# Mutating a nanobody against a VapC family toxin

The target is a type II toxin-antitoxin system VapC family toxin from an unclassified Pseudomonas.

Target sequence: MVRSLFDTNILIDHLSGRPLAEQVIHAAHRPMISLITYMEVLVGAGDAKEADTLRHWMGQQFEVVPVSLDIAHEAVLLRQQRRIKLPDAIIWASARLAGAVLVTRNTKDFPETELGVRVQYHL

Starting nanobody, numbered sequentially along the chain: EVQLVESGGGLVQPGRSLTLSCAASGFISGLQVMGWYRQAPGKQRELVAAIQDDYTNYADSVKGRFTISRDNAKNSIYLQMNSLRPEDTALYYCAALDLDRGGKEYWGQGTQVTVSS

Predicted complex (target, then binder):
Amino acid sequence: MVRSLFDTNILIDHLSGRPLAEQVIHAAHRPMISLITYMEVLVGAGDAKEADTLRHWMGQQFEVVPVSLDIAHEAVLLRQQRRIKLPDAIIWASARLAGAVLVTRNTKDFPETELGVRVQYHL
Amino acid sequence: EVQLVESGGGLVQPGRSLTLSCAASGFISGLQVMGWYRQAPGKQRELVAAIQDDYTNYADSVKGRFTISRDNAKNSIYLQMNSLRPEDTALYYCAALDLDRGGKEYWGQGTQVTVSS
Repeated sequence: MVRSLFDTNILIDHLSGRPLAEQVIHAAHRPMISLITYMEVLVGAGDAKEADTLRHWMGQQFEVVPVSLDIAHEAVLLRQQRRIKLPDAIIWASARLAGAVLVTRNTKDFPETELGVRVQYHL
Repeated sequence: EVQLVESGGGLVQPGRSLTLSCAASGFISGLQVMGWYRQAPGKQRELVAAIQDDYTNYADSVKGRFTISRDNAKNSIYLQMNSLRPEDTALYYCAALDLDRGGKEYWGQGTQVTVSS
């Protein structure tokens, strides 16, 4: 069964109460996030208690993929080839090297024309 | 090394059907995402259909006419192409993403589909 790595917007949609994001996350087999997504979600915390709640949730729900040198090298190539911002390139590279498909709703930076990019819903 | 071999292309009249096949060989245990691309003369290569587990994705131009399927026991994918049109004329490539090897991409050599009267 193919694993899923979610981009940041899917987690933000879930935290905003969107049912489609919740459904997609709960249907996923052994879901993953990049360390970049982990950081981006925590940046949005309003205080230390909210940050603790978010850390616990992400740690229970997802495997967090650290940024290895191999992921960094792949992210550099993706940035150069696709002209996407480096955080998105790291997220994409994390999916590739962790053996997961990237689940996103951001088709401008992560086009469906790429194998391994999966769009479950649009907003 | 992984090899992807396409077959089933040919010359057909509009409105007819073809089935393309792609067999994977070599170290194939990690080929979890596979798909079909096509490239018409003078155009960029485009995704036609992709398959990963139960998820399928199709280009808008082929939805309802083409069906991708997979035989995991044979490590093969198929593209059933119905109601073919002249604009479906292209070189069709099989592609795979090896998720166990850092997302390494593999491509076949292509099989030509020509739709004309």

All structures and binding effects described here are computed, not measured.

## Trial 1: V33L

Problem: What happens when the binder's Val33, in CDR1, grows into leucine?

Solution: Computed binding goes down. Val33 rests against target Leu115, and the variant has no reliable predicted placement, perhaps because leucine needs more room.

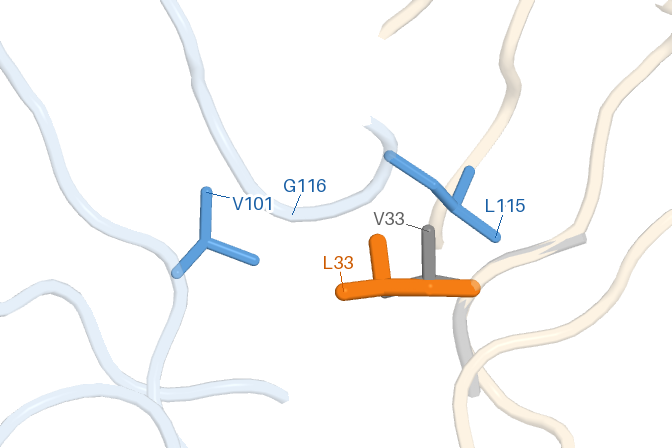
V33L beside target Val101, Leu115 and Gly116, with the old side chain gray, the new one orange and the target's residues blue. In every panel, a dashed line is a polar contact in that particular model; a bond that most other predictions lack is treated as absent in the text.

## Trial 2: A96F/G103E

Problem: How does the starting design respond to phenylalanine and glutamate in CDR3?

Solution: The pair is computed to be unfavorable. Binder Ala96 only grazes target Leu115, while Gly103 shares a backbone hydrogen bond with target Arg96. The new complex is uncertain, and either mutation could be responsible.

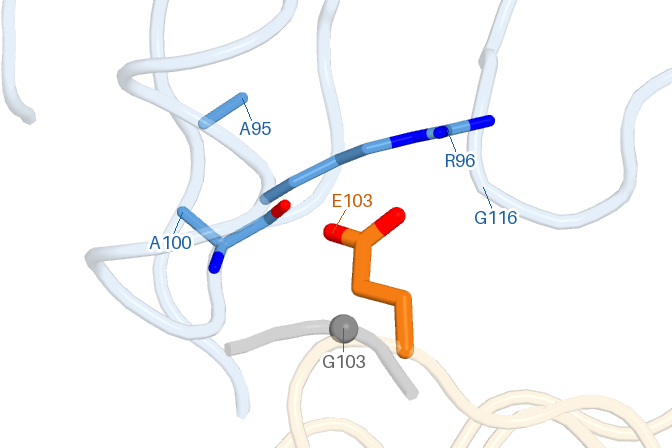
G103E near target Ala95, Arg96 and Ala100.

## Trial 3: Y55E

Problem: Can glutamate replace the binder's Tyr55 in CDR2?

Solution: Computed binding drops. Tyrosine lies against target Arg118 and hydrogen-bonds to the Val119 backbone. Glutamate could in principle pair with arginine, but no convincing complex emerges, suggesting that the ring matters.

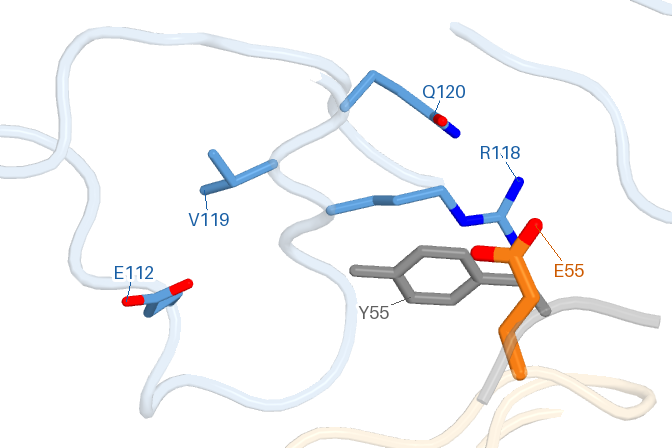
Y55E near target Arg118, Val119 and Gln120.

## Trial 4: D53F/G103Y

Problem: What do aromatic rings in CDR2 and CDR3 do together?

Solution: They lower computed binding, so the start remains the best design so far. Binder Asp53 and Gly103 hydrogen-bond to the backbones of target Val2 and Arg96, respectively. The variant cannot be placed reliably, and the two effects cannot be separated.

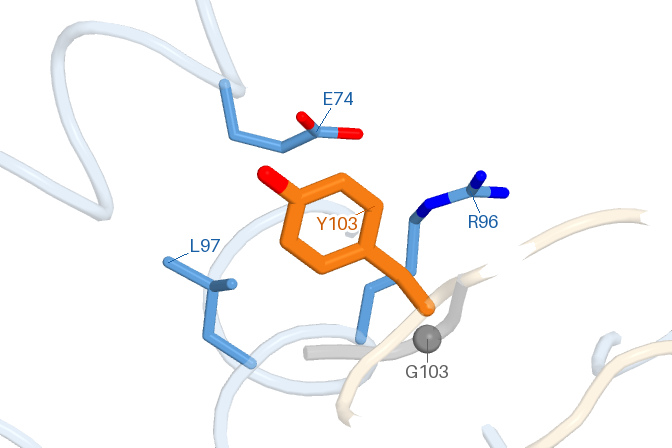
G103Y near target Glu74, Arg96 and Leu97.

## Trial 5: Q52D

Problem: Can aspartate replace the binder's Gln52 in CDR2?

Solution: Computed binding goes up sharply, and Q52D is carried forward. Glutamine touches target Val101, whereas aspartate forms a salt bridge with target Arg118. This pairing of opposite charges probably explains the gain.

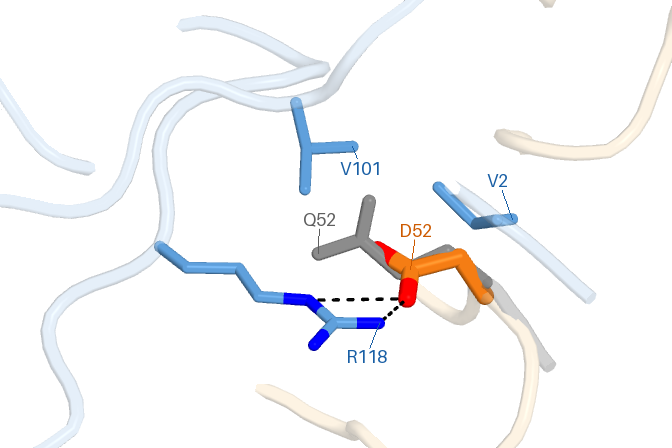
Q52D with target Val2, Val101 and Arg118.

## Trial 6: D53I

Problem: How does isoleucine fare at the binder's neighboring position, 53?

Solution: It is computed to be unfavorable. Asp53 contacts target Met1 and Val2 and hydrogen-bonds to the Val2 backbone. Isoleucine keeps only the packing against Val2, which apparently does not cover the losses.

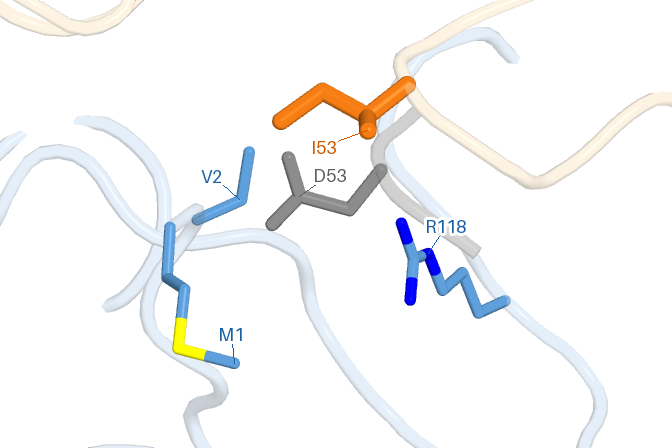
D53I with target Met1, Val2 and Arg118.

## Trial 7: Y55F

Problem: What if the binder's Tyr55 loses its hydroxyl?

Solution: Computed binding is essentially unchanged, and tyrosine stays. Phenylalanine lies against target Arg118 and Gln120, although hydrogen bonds from binder position 55 to target Val119 and from binder Asn57 to target Glu112 disappear. Together with Y55E, this suggests that the ring matters more than the hydroxyl.

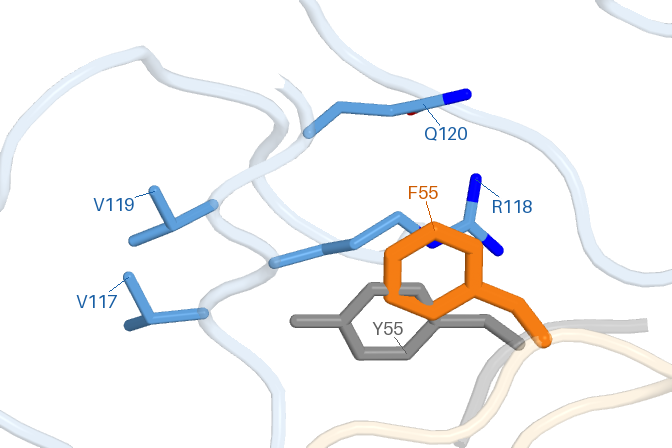
Y55F with target Arg118, Val119 and Gln120.

## Trial 8: Y55F/L99E

Problem: What happens when Y55F is joined by a glutamate in CDR3?

Solution: Computed binding falls steeply, with no dependable model of the complex. Since Y55F alone is neutral, L99E is the likely cause: it puts a charge where binder Leu99 meets the nonpolar target residues Val2 and Gly99.

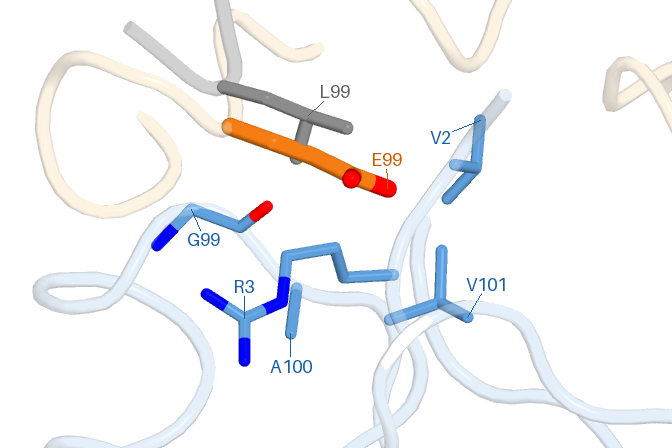
L99E, overlaid on the earlier design's pose, near target Val2, Arg3 and Gly99.

## Trial 9: D53N/A95D

Problem: What comes of removing a negative charge from CDR2 and adding one to CDR3?

Solution: The combination is computed to be strongly unfavorable. Binder Asp53 engages target Met1 and Val2, while binder Ala95 hardly reaches target Leu115. The variant's placement is uncertain, so contacts cannot assign the loss.

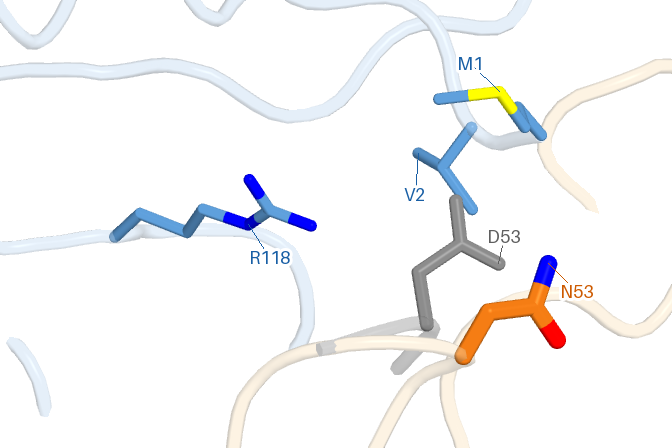
D53N, overlaid on the earlier design's pose, near target Met1, Val2 and Arg118.

## Trial 10: N57K

Problem: How does lysine fare in place of the binder's Asn57 in CDR2?

Solution: Computed binding goes up, and N57K joins Q52D. Asparagine hydrogen-bonds to the backbone of target Glu112; lysine reaches those of Glu112, Glu114 and Val117. Its length and positive tip probably suit this loop's carbonyl oxygens. Elsewhere, binder Val33 and Leu99 gain contacts with target Gly116 and Ala100, respectively, while binder Glu105 loses its salt bridge to target Arg96.

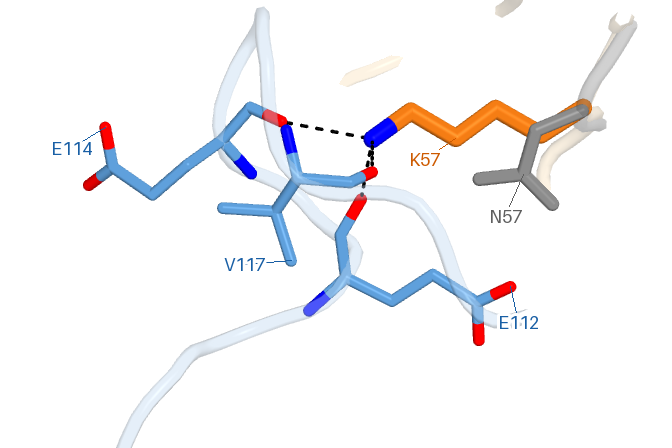
N57K with target Glu112, Glu114 and Val117.

## Trial 11: G103D

Problem: What does aspartate do in place of the binder's Gly103 in CDR3?

Solution: It sends computed binding down. Glycine now only brushes target Arg96, whereas aspartate forms a salt bridge with it. Meanwhile, binder Val33 loses target Gly116, and binder Leu99 trades target Ala100 for Val2. These shifts, or the loss of glycine's flexibility, may outweigh the bridge.

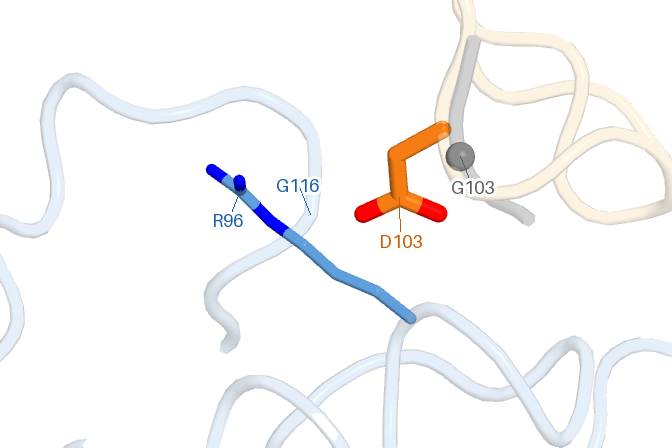
G103D with target Arg96 and Gly116.

## Trial 12: D52W

Problem: Can tryptophan take over from the binder's Asp52?

Solution: The swap is computed to be unfavorable. The ring touches target Val2, Val101, Gly116 and Arg118, but the Arg118 salt bridge is gone. Binder Tyr37 and Tyr55 also lose hydrogen bonds to target Thr113 and Val119, respectively. Broader packing seems a poor trade for these polar contacts.

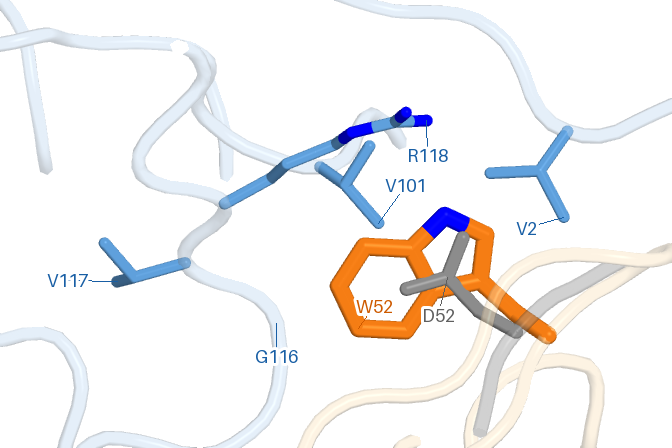
D52W with target Val2, Val101, Gly116 and Arg118.

## Trial 13: L97D

Problem: What if the binder's Leu97, in CDR3, becomes aspartate?

Solution: Computed binding goes down sharply. Leucine sits against target Leu115, and the variant finds no clear binding arrangement. Burying a charge beside that hydrophobic side chain is probably costly.

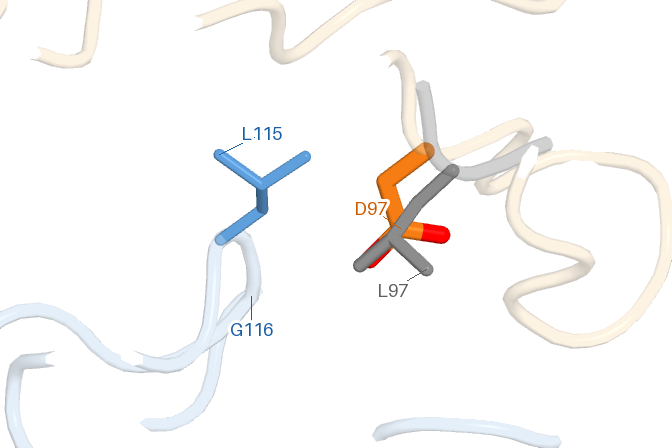
L97D near target Leu115 and Gly116.

## Trial 14: K57F/L97F

Problem: How do phenylalanines fare at binder positions 57 and 97?

Solution: Together they are computed to be highly unfavorable, and the modelled complex is unreliable. Phenylalanine cannot reproduce lysine's hydrogen bonds to the target backbone, and the second ring may crowd target Leu115. Neither mutation is tested alone.

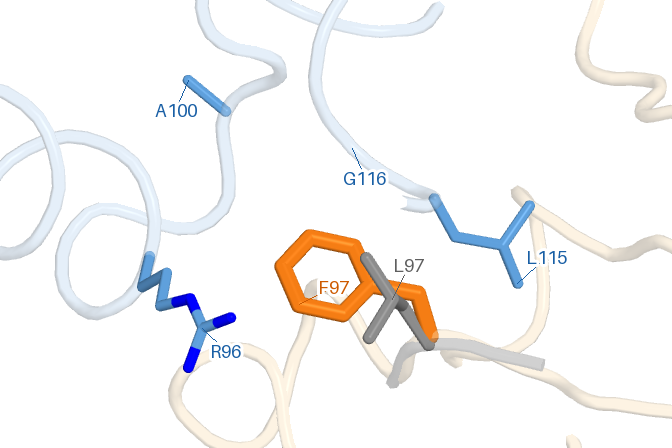
L97F near target Arg96, Ala100, Leu115 and Gly116.

## Trial 15: D52W/D53L

Problem: What if these adjacent CDR2 aspartates both become hydrophobic?

Solution: Computed binding drops steeply, leaving no trustworthy placement. The mutations remove the side chains that bond to target Arg118 and the Val2 backbone. D52W alone costs less, so D53L probably adds to the damage.

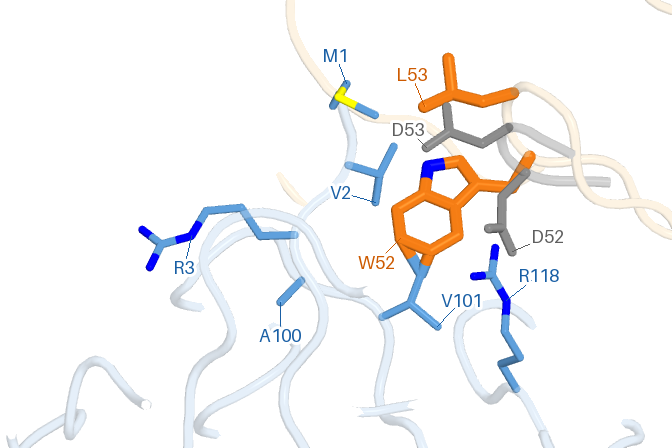
D52W/D53L near target Met1, Val2, Val101 and Arg118.

## Trial 16: M34F/L97A

Problem: What comes of pairing phenylalanine in CDR1 with alanine in CDR3?

Solution: Computed binding rises, making this the best design so far. Binder Ala97 keeps leucine's contact with target Leu115, which binder residue 34 only skims before and after. Binder Leu99 regains target Val2 and leaves Ala100. These contacts do not clearly explain the gain, and neither mutation can be credited alone.

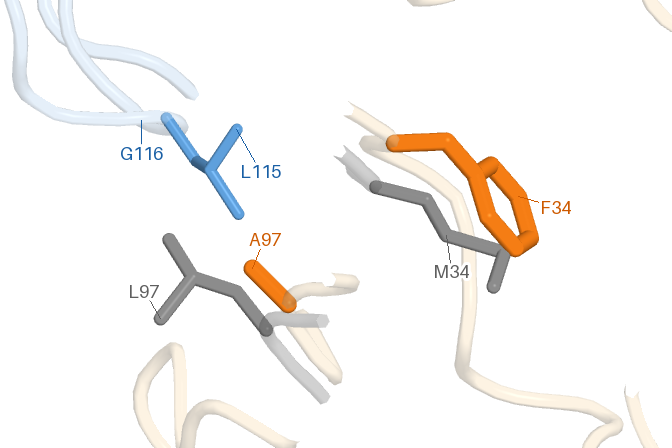
M34F/L97A with target Leu115 and Gly116.

## Trial 17: G102Y

Problem: What does tyrosine do in place of the binder's Gly102 in CDR3?

Solution: Computed binding goes down, so glycine stays. Gly102 scarcely contacts target Arg96, while tyrosine rests on target Leu97. The added contact does not explain the loss; the loop may need glycine's flexibility.

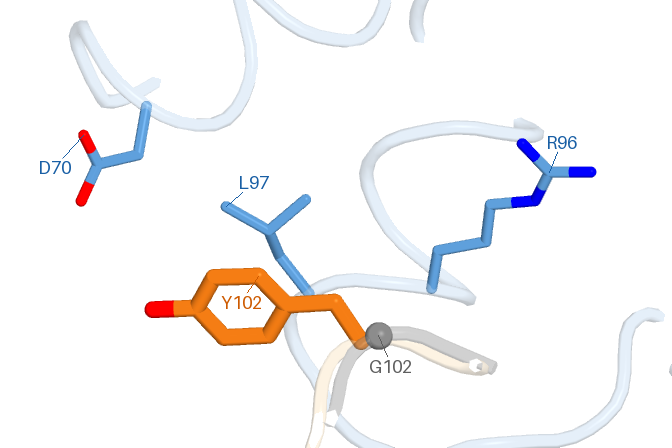
G102Y with target Asp70, Arg96 and Leu97.

## What this target wants from a binder

The best design overall carries M34F/Q52D/N57K/L97A. Its computed binding is far above that of the start, and its interface is predicted with confidence.

Final sequence: EVQLVESGGGLVQPGRSLTLSCAASGFISGLQVFGWYRQAPGKQRELVAAIDDDYTKYADSVKGRFTISRDNAKNSIYLQMNSLRPEDTALYYCAAADLDRGGKEYWGQGTQVTVSS

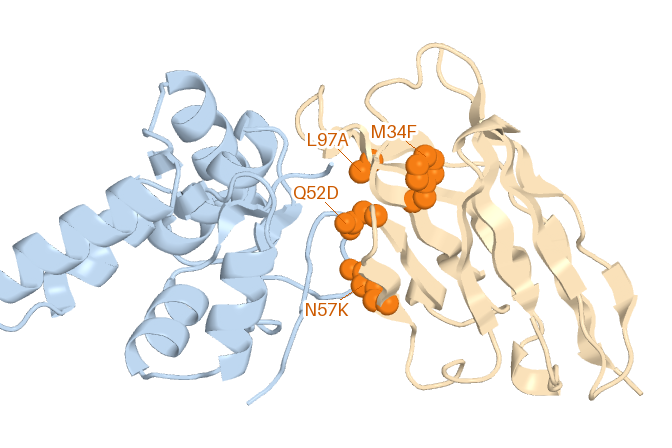
The final complex, with the target pale blue, the binder pale orange and side chains that differ from the start as orange spheres.

The predictions favor a binder that holds the target's Glu112 to Gln120 loop and its N-terminus. In CDR2, they favor aspartate at 52 for target Arg118, aspartate at 53 for the target's Val2 backbone, an aromatic ring at 55 against target Arg118 and Gln120, and lysine at 57 for the loop's backbone.

Around target Leu115, the preferred binder side chains are uncharged: Val33, framework Tyr37, and Ala97 in combination with Phe34. Binder Leu47 adds packing against target Thr113, and binder Gln32 and Leu99 against target Val2.

The predictions argue against negative charge at binder positions 55, 97 and probably 99, hydrophobic replacements at 52 and 53, leucine at 33, and replacing the glycines at 102 and 103. A new salt bridge or extra packing is best judged by its predicted effect on the whole interface.